# A minibinder against ADP-ribosylation/crystallin J1

The binder covers a helix rich in aromatic side chains, and the loops beside it, on ADP-ribosylation/crystallin J1 from Eubacteriales. The structures and binding effects described here, however plausible, are computed rather than measured.

Target sequence: MILYRPVGTKELELIKQSEYTKYPARLPEQPIFYPVLNEKYATEIAVWNAKYNDDHKGYVTKFEIDDEYFQHFDIHTVGASYQQEIWVLAQAMEKMHQHMIGKIQVICEIYVNNSVSIF

Starting binder: MSLKEKRRKVKSAFEELEEEFQKLVEEVKERVKGNEEKERALEFHKDLLEGRLKRIIKAAEFGKIDVETAKKIVKALIKSLEKFAEDILKD

Modelled complex:
């Protein structure tokens, strides 16, 4: 099953340090990792985050987990029909990484110009 | 206690957190009023976080997630909205 994760520069640096094998562990106050099922949705999140983050950069990452493991998750539609995600508890992140097929891929790099309106 | 009554009791345990979320949305909405781009950004993030919040509460109502874990998740969603608000209310 192919999943997507929009990330910022700091998270991408940690992914790179893992040689693209792991997403960073969740902080105690961030109990859920939210991979999404649709590239368009991941891209929308990345673009909106880049508009308002410090370096105006965002990245869309892609990873695969085996289909048997994926079947343990409920699919949550949190808005429009394409806005689908699964919920990976922080303590389940290590198990998720063990079920990954291949490495994390960066499939889109986003830079949002904060250009001033000419008029 | 009937299944329906148990679900209602669990749902009422989140009422205060839901009010906190909506209060924050209304506060930010007022502060970005007139800035069309920031209004759209708030609407997008509010819809995302509210969608998660409502589904987490429903999962707790149906016993799919324990109430304490669900409260932690809802509090984290409120914190995410707070962080987003800080970001869009800068300059």

The binder makes contact through its second and third helices. Each candidate is built on, and compared with, the best design so far. Substituted residues always belong to the binder.

## Asparagine in place of Lys38, tryptophan in place of Asp47

Should the binder carry this pair, its predicted affinity falls sharply. Lys38 lies against target Tyr52, and Asp47 grazes target Val78. The candidate has no reliable pose, and the two effects cannot be separated.

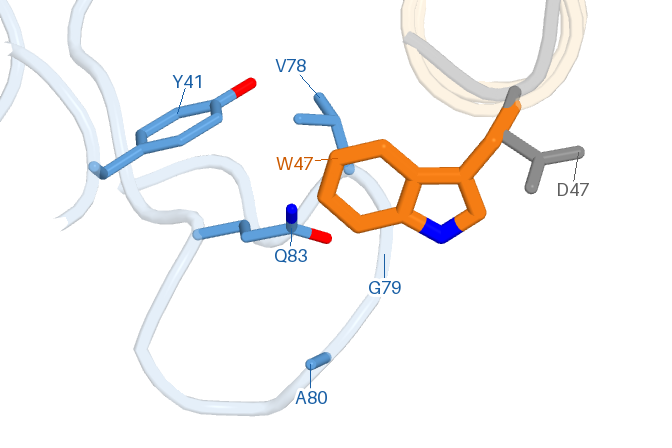
Tryptophan (orange) replaces Asp47 (gray) near target Tyr41, Val78 and Gln83 (blue), overlaid on the earlier pose. In every panel, a dashed line is a polar contact in that particular model; a bond that most other predictions lack is treated as absent in the text.

## Asparagine in place of Arg52

This substitution yields a binder expected to grip less firmly. Arg52 rests on target Tyr34 and forms a salt bridge with target Glu85. Short, neutral asparagine probably does neither, though its placement is uncertain.

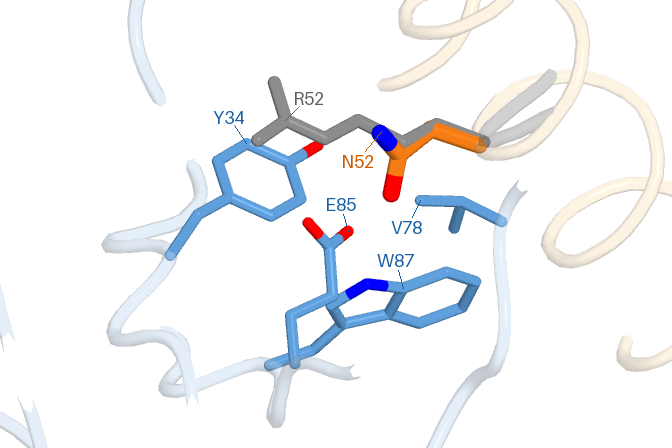
Asparagine replaces Arg52 near target Tyr34 and Glu85, overlaid on the earlier pose.

## Glutamate in place of Lys72

Introduced into the binder, this charge reversal lowers computed affinity. Lys72 only brushes target Pro31 and the candidate's pose is uncertain, so contacts leave the loss unexplained.

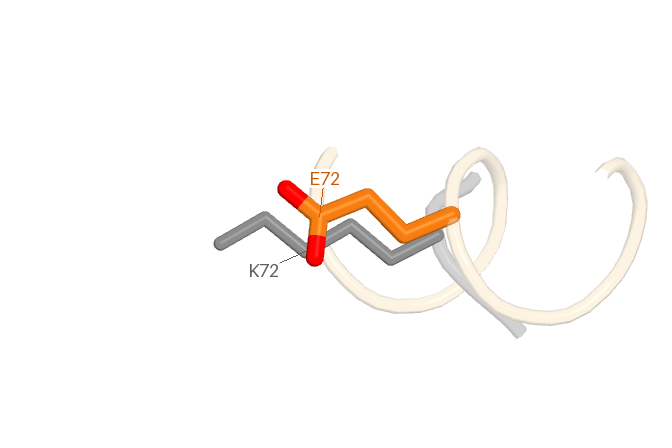
Glutamate replaces Lys72, with no target residue close enough to draw.

## Phenylalanine in place of both Leu48 and Ile73

This pair flags a large predicted affinity loss. Leu48 meets target Tyr41, while Ile73 sits against target Pro31 and Ile32. No dependable pose emerges; either ring may be too bulky.

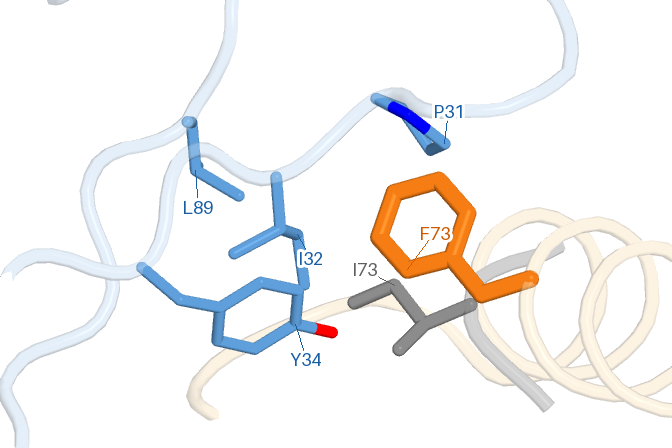
Phenylalanine replaces Ile73 near target Pro31, Ile32 and Tyr34.

## Alanine in place of Ile56

With alanine here, the binder is predicted to bind better. It keeps isoleucine's contact with target Trp87, and binder Arg52 now reaches that ring too, perhaps because the smaller neighbor leaves room. Ala56 is carried forward.

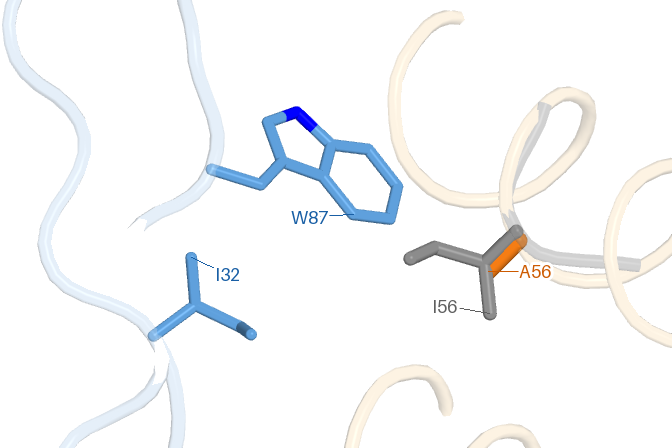
Alanine replaces Ile56 beside target Ile32 and Trp87.

## Glutamate in place of Arg40, methionine in place of Ile65

Should the binder carry both, its modelled affinity rises. Position 40 stays against target Trp48 despite the reversed charge. Loop residue Met65 reaches target Trp87, whereas isoleucine has no steady contact. Either change could be responsible, and both are kept.

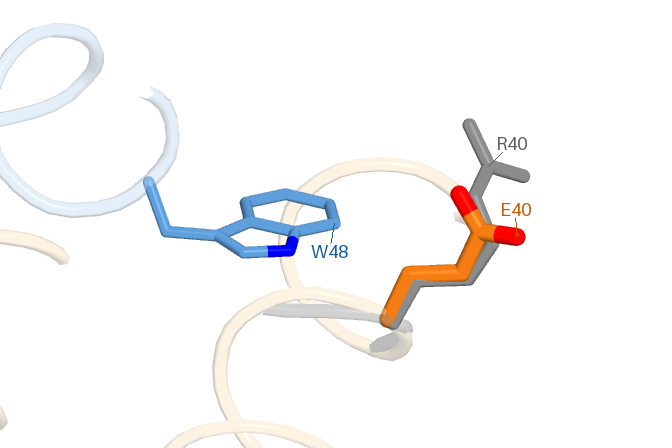
Glutamate replaces Arg40 beside target Trp48.

## Arginine in place of Glu37, alanine in place of Phe44

This pair yields a far weaker predicted grip. Position 37 trades its salt bridge with target Lys51 for a hydrogen bond to that residue's backbone. Phe44 spans target Glu44, Ile45 and Trp48, but alanine reaches only Trp48. Nearby binder residues also lose contacts along this helix.

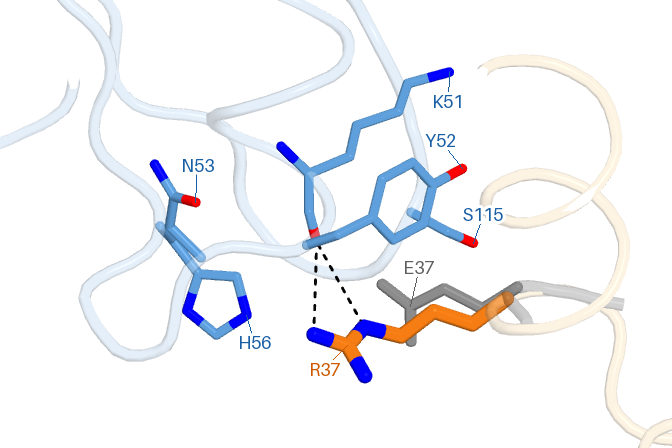
Arginine replaces Glu37 near target Lys51 and Tyr52, with the old binder overlaid on the new pose.

## Proline in place of Phe44, phenylalanine in place of Asp87

Introduced together, these severely compromise computed affinity. Phe87 presses closer to target Tyr52 than aspartate does, but Pro44 retains only target Trp48, and binder Glu37 loses its salt bridge. Proline may both distort the helix and leave a gap.

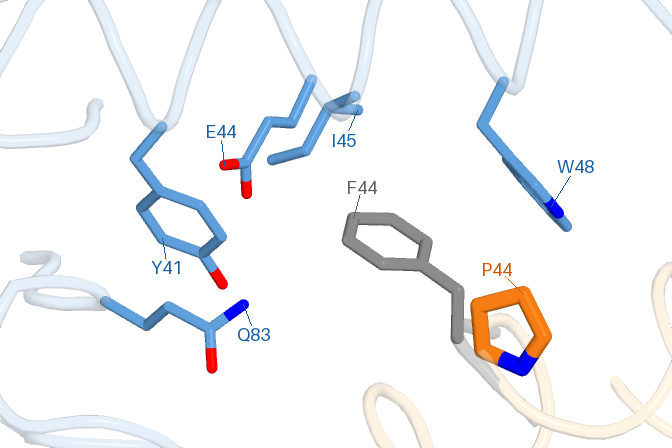
Proline replaces Phe44 near target Glu44, Ile45 and Trp48.

## Serine in place of Leu77, histidine in place of Lys90

The prediction flags a large affinity loss for this pair. Serine gives up a light touch on target Tyr34, and histidine loses the salt bridge to target Asp54. A polar residue at 77 might also loosen the binder's own core.

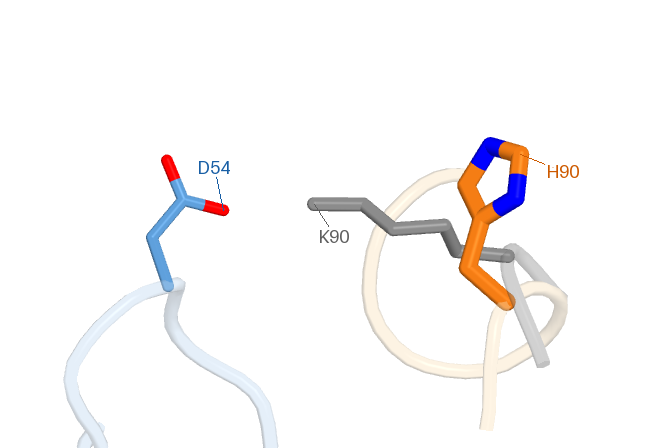
Histidine replaces Lys90 near target Asp54.

## Arginine in place of Lys54

With arginine here, predicted binding is about the same. Neither side chain holds a steady contact with the target. Lys54 stays.

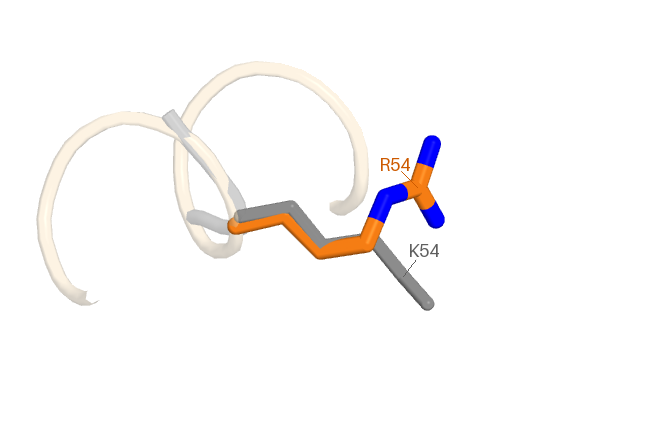
Arginine replaces Lys54, with no target residue close enough to draw.

## Arginine in place of Lys90

Should the binder carry this substitution, its expected affinity holds roughly steady. Both long, positive side chains form the salt bridge with target Asp54. Lys90 stays.

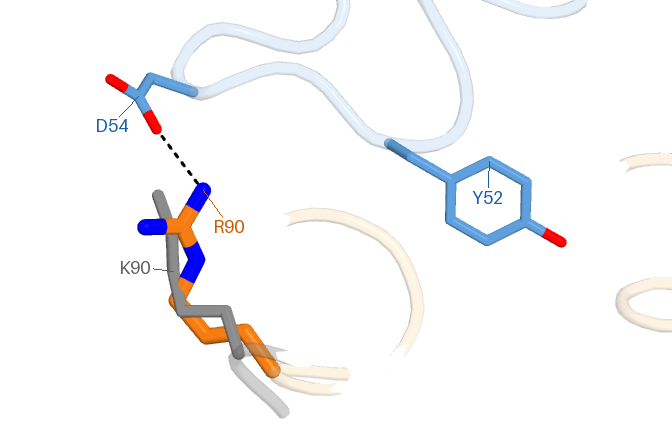
Arginine replaces Lys90 near target Tyr52 and Asp54.

## Lysine in place of Ile88

This substitution yields a weaker modelled grip. Lysine still meets target Tyr52, but binder Lys38 loses that ring, Ala41 loses target Trp48, and Glu37 loses its salt bridge. Swapping a branched hydrophobic side chain for a charged one appears to unsettle this end of the interface.

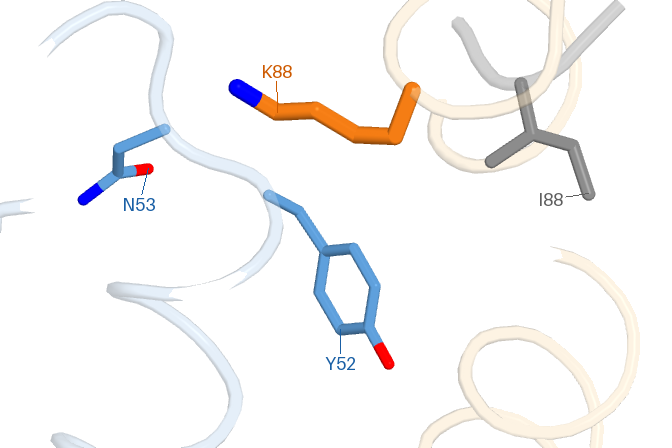
Lysine replaces Ile88 near target Tyr52 and Asn53, with the old binder overlaid on the new pose.

## Arginine in place of Lys79

Introduced here, arginine leaves predicted affinity largely unchanged. It adds a hydrogen bond to the backbone of target Glu29, where lysine has no lasting contact, yet brings no clear benefit. Lys79 stays.

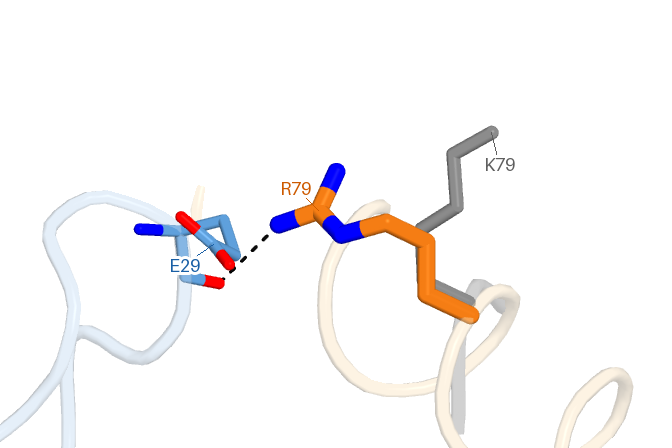
Arginine replaces Lys79 near target Glu29.

## Glutamate in place of Ala56

This substitution flags a steep drop in computed affinity. Alanine nestles against target Trp87, while the candidate cannot be placed with confidence. Since isoleucine also trails alanine, the site seems to prefer a small, nonpolar residue.

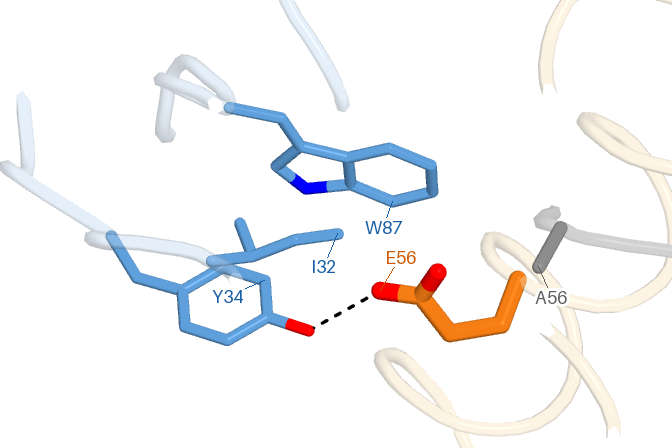
Glutamate replaces Ala56 near target Ile32, Tyr34 and Trp87.

## Proline in place of Ala41, glutamine in place of Lys72

With both in place, the binder is predicted to bind worse. Ala41 touches target Trp48 and Tyr52, but proline keeps only Trp48, and Gln72 loses a faint contact with target Pro31. Binder Lys38 and Ile88 also leave Tyr52 as Phe84 reaches it, possibly reflecting a distorted helix.

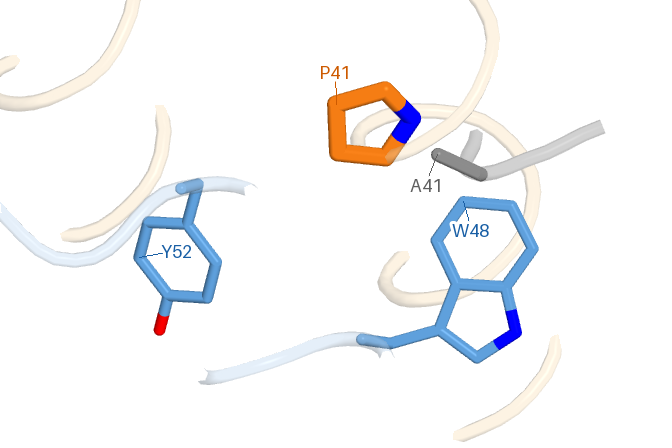
Proline replaces Ala41 near target Trp48 and Tyr52.

## Phenylalanine in place of Leu77, leucine in place of Ile88

Should the binder carry this pair, its expected affinity falls sharply. Leu77 skims target Tyr34, and Ile88 lies on target Tyr52. Both replacements are hydrophobic, so shape may be the problem, but no trustworthy pose is available to check.

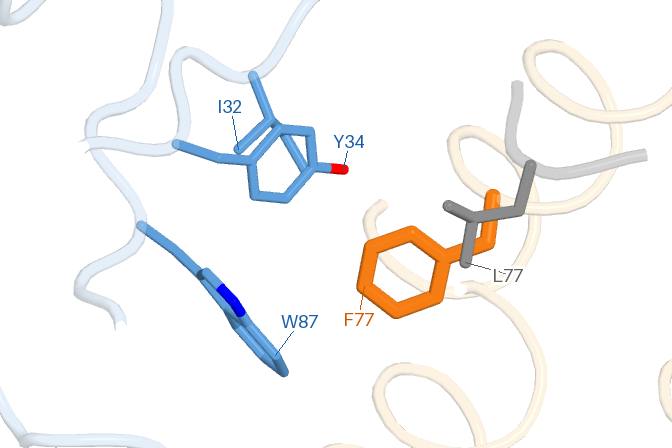
Phenylalanine replaces Leu77 near target Ile32, Tyr34 and Trp87.

## Valine in place of Leu48

This substitution yields a firmer predicted grip. In the best design so far, Leu48 contacts target Ile45; valine meets target Tyr41 instead. A side chain branching close to the backbone may fit better here. Val48 is carried forward.

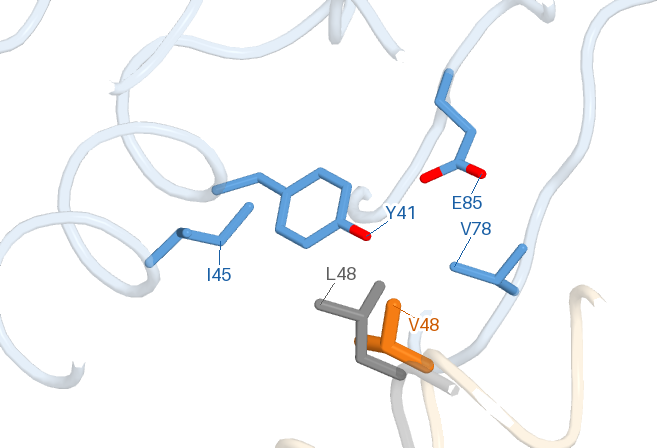
Valine replaces Leu48 near target Tyr41 and Ile45.

## Methionine in place of His45, isoleucine in place of Val48

Introduced together, these improve computed affinity. Isoleucine keeps valine's branching and reaches both target Tyr41 and Ile45. His45 rests on target Trp48, whereas methionine only grazes it and target Asn49. Binder Phe84 and Asp87 also settle against target Tyr52. Neither substitution can be credited alone, and both are kept.

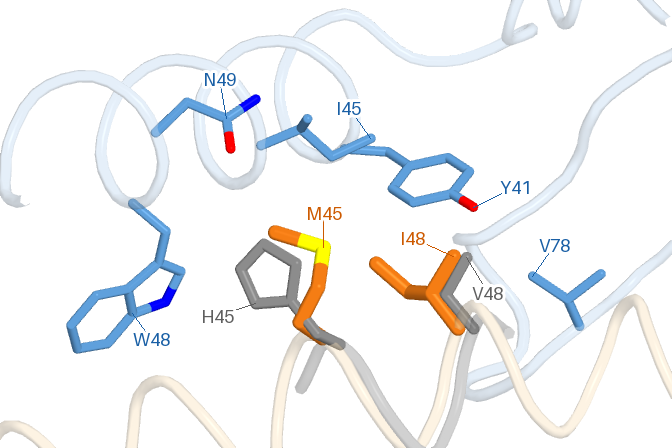
Isoleucine replaces Val48 and methionine replaces His45 near target Tyr41, Ile45, Trp48 and Asn49.

## The resulting design

The best design overall carries Glu40, Met45, Ile48, Ala56 and Met65. It is predicted to bind far better than the starting binder, with a confidently modelled interface.

Final binder: MSLKEKRRKVKSAFEELEEEFQKLVEEVKERVKGNEEKEEALEFMKDILEGRLKRAIKAAEFGKMDVETAKKIVKALIKSLEKFAEDILKD

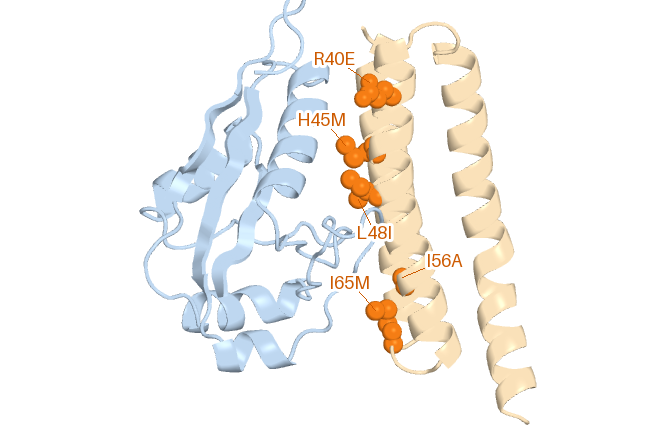
The final complex, with the target pale blue, the binder pale orange and side chains that differ from the start as orange spheres.

## What this target wants from a binder

The predictions favor close nonpolar packing along the target's helix. The binder's aromatic Phe44 covers target Ile45 and Trp48, small Ala41 fits against Trp48 and Tyr52, and hydrophobic Ile88 helps enclose Tyr52. Position 48, facing target Tyr41, does best in designs with valine or isoleucine.

Around target Trp87, the models favor a small, nonpolar residue at binder position 56, with Met65 and Ile73 alongside. They also favor a long, positive Arg52 paired with target Glu85. Binder Glu37 pairs with target Lys51, and either lysine or arginine at 90 pairs with target Asp54.

On the binder, the predictions argue against glutamate at 56 or 72, lysine at 88 and asparagine at 52. Prolines in the second helix, loss of Phe44, replacement of Leu77 and bulky rings at 47, 48 or 73 also look unfavorable, though each appears only alongside another substitution.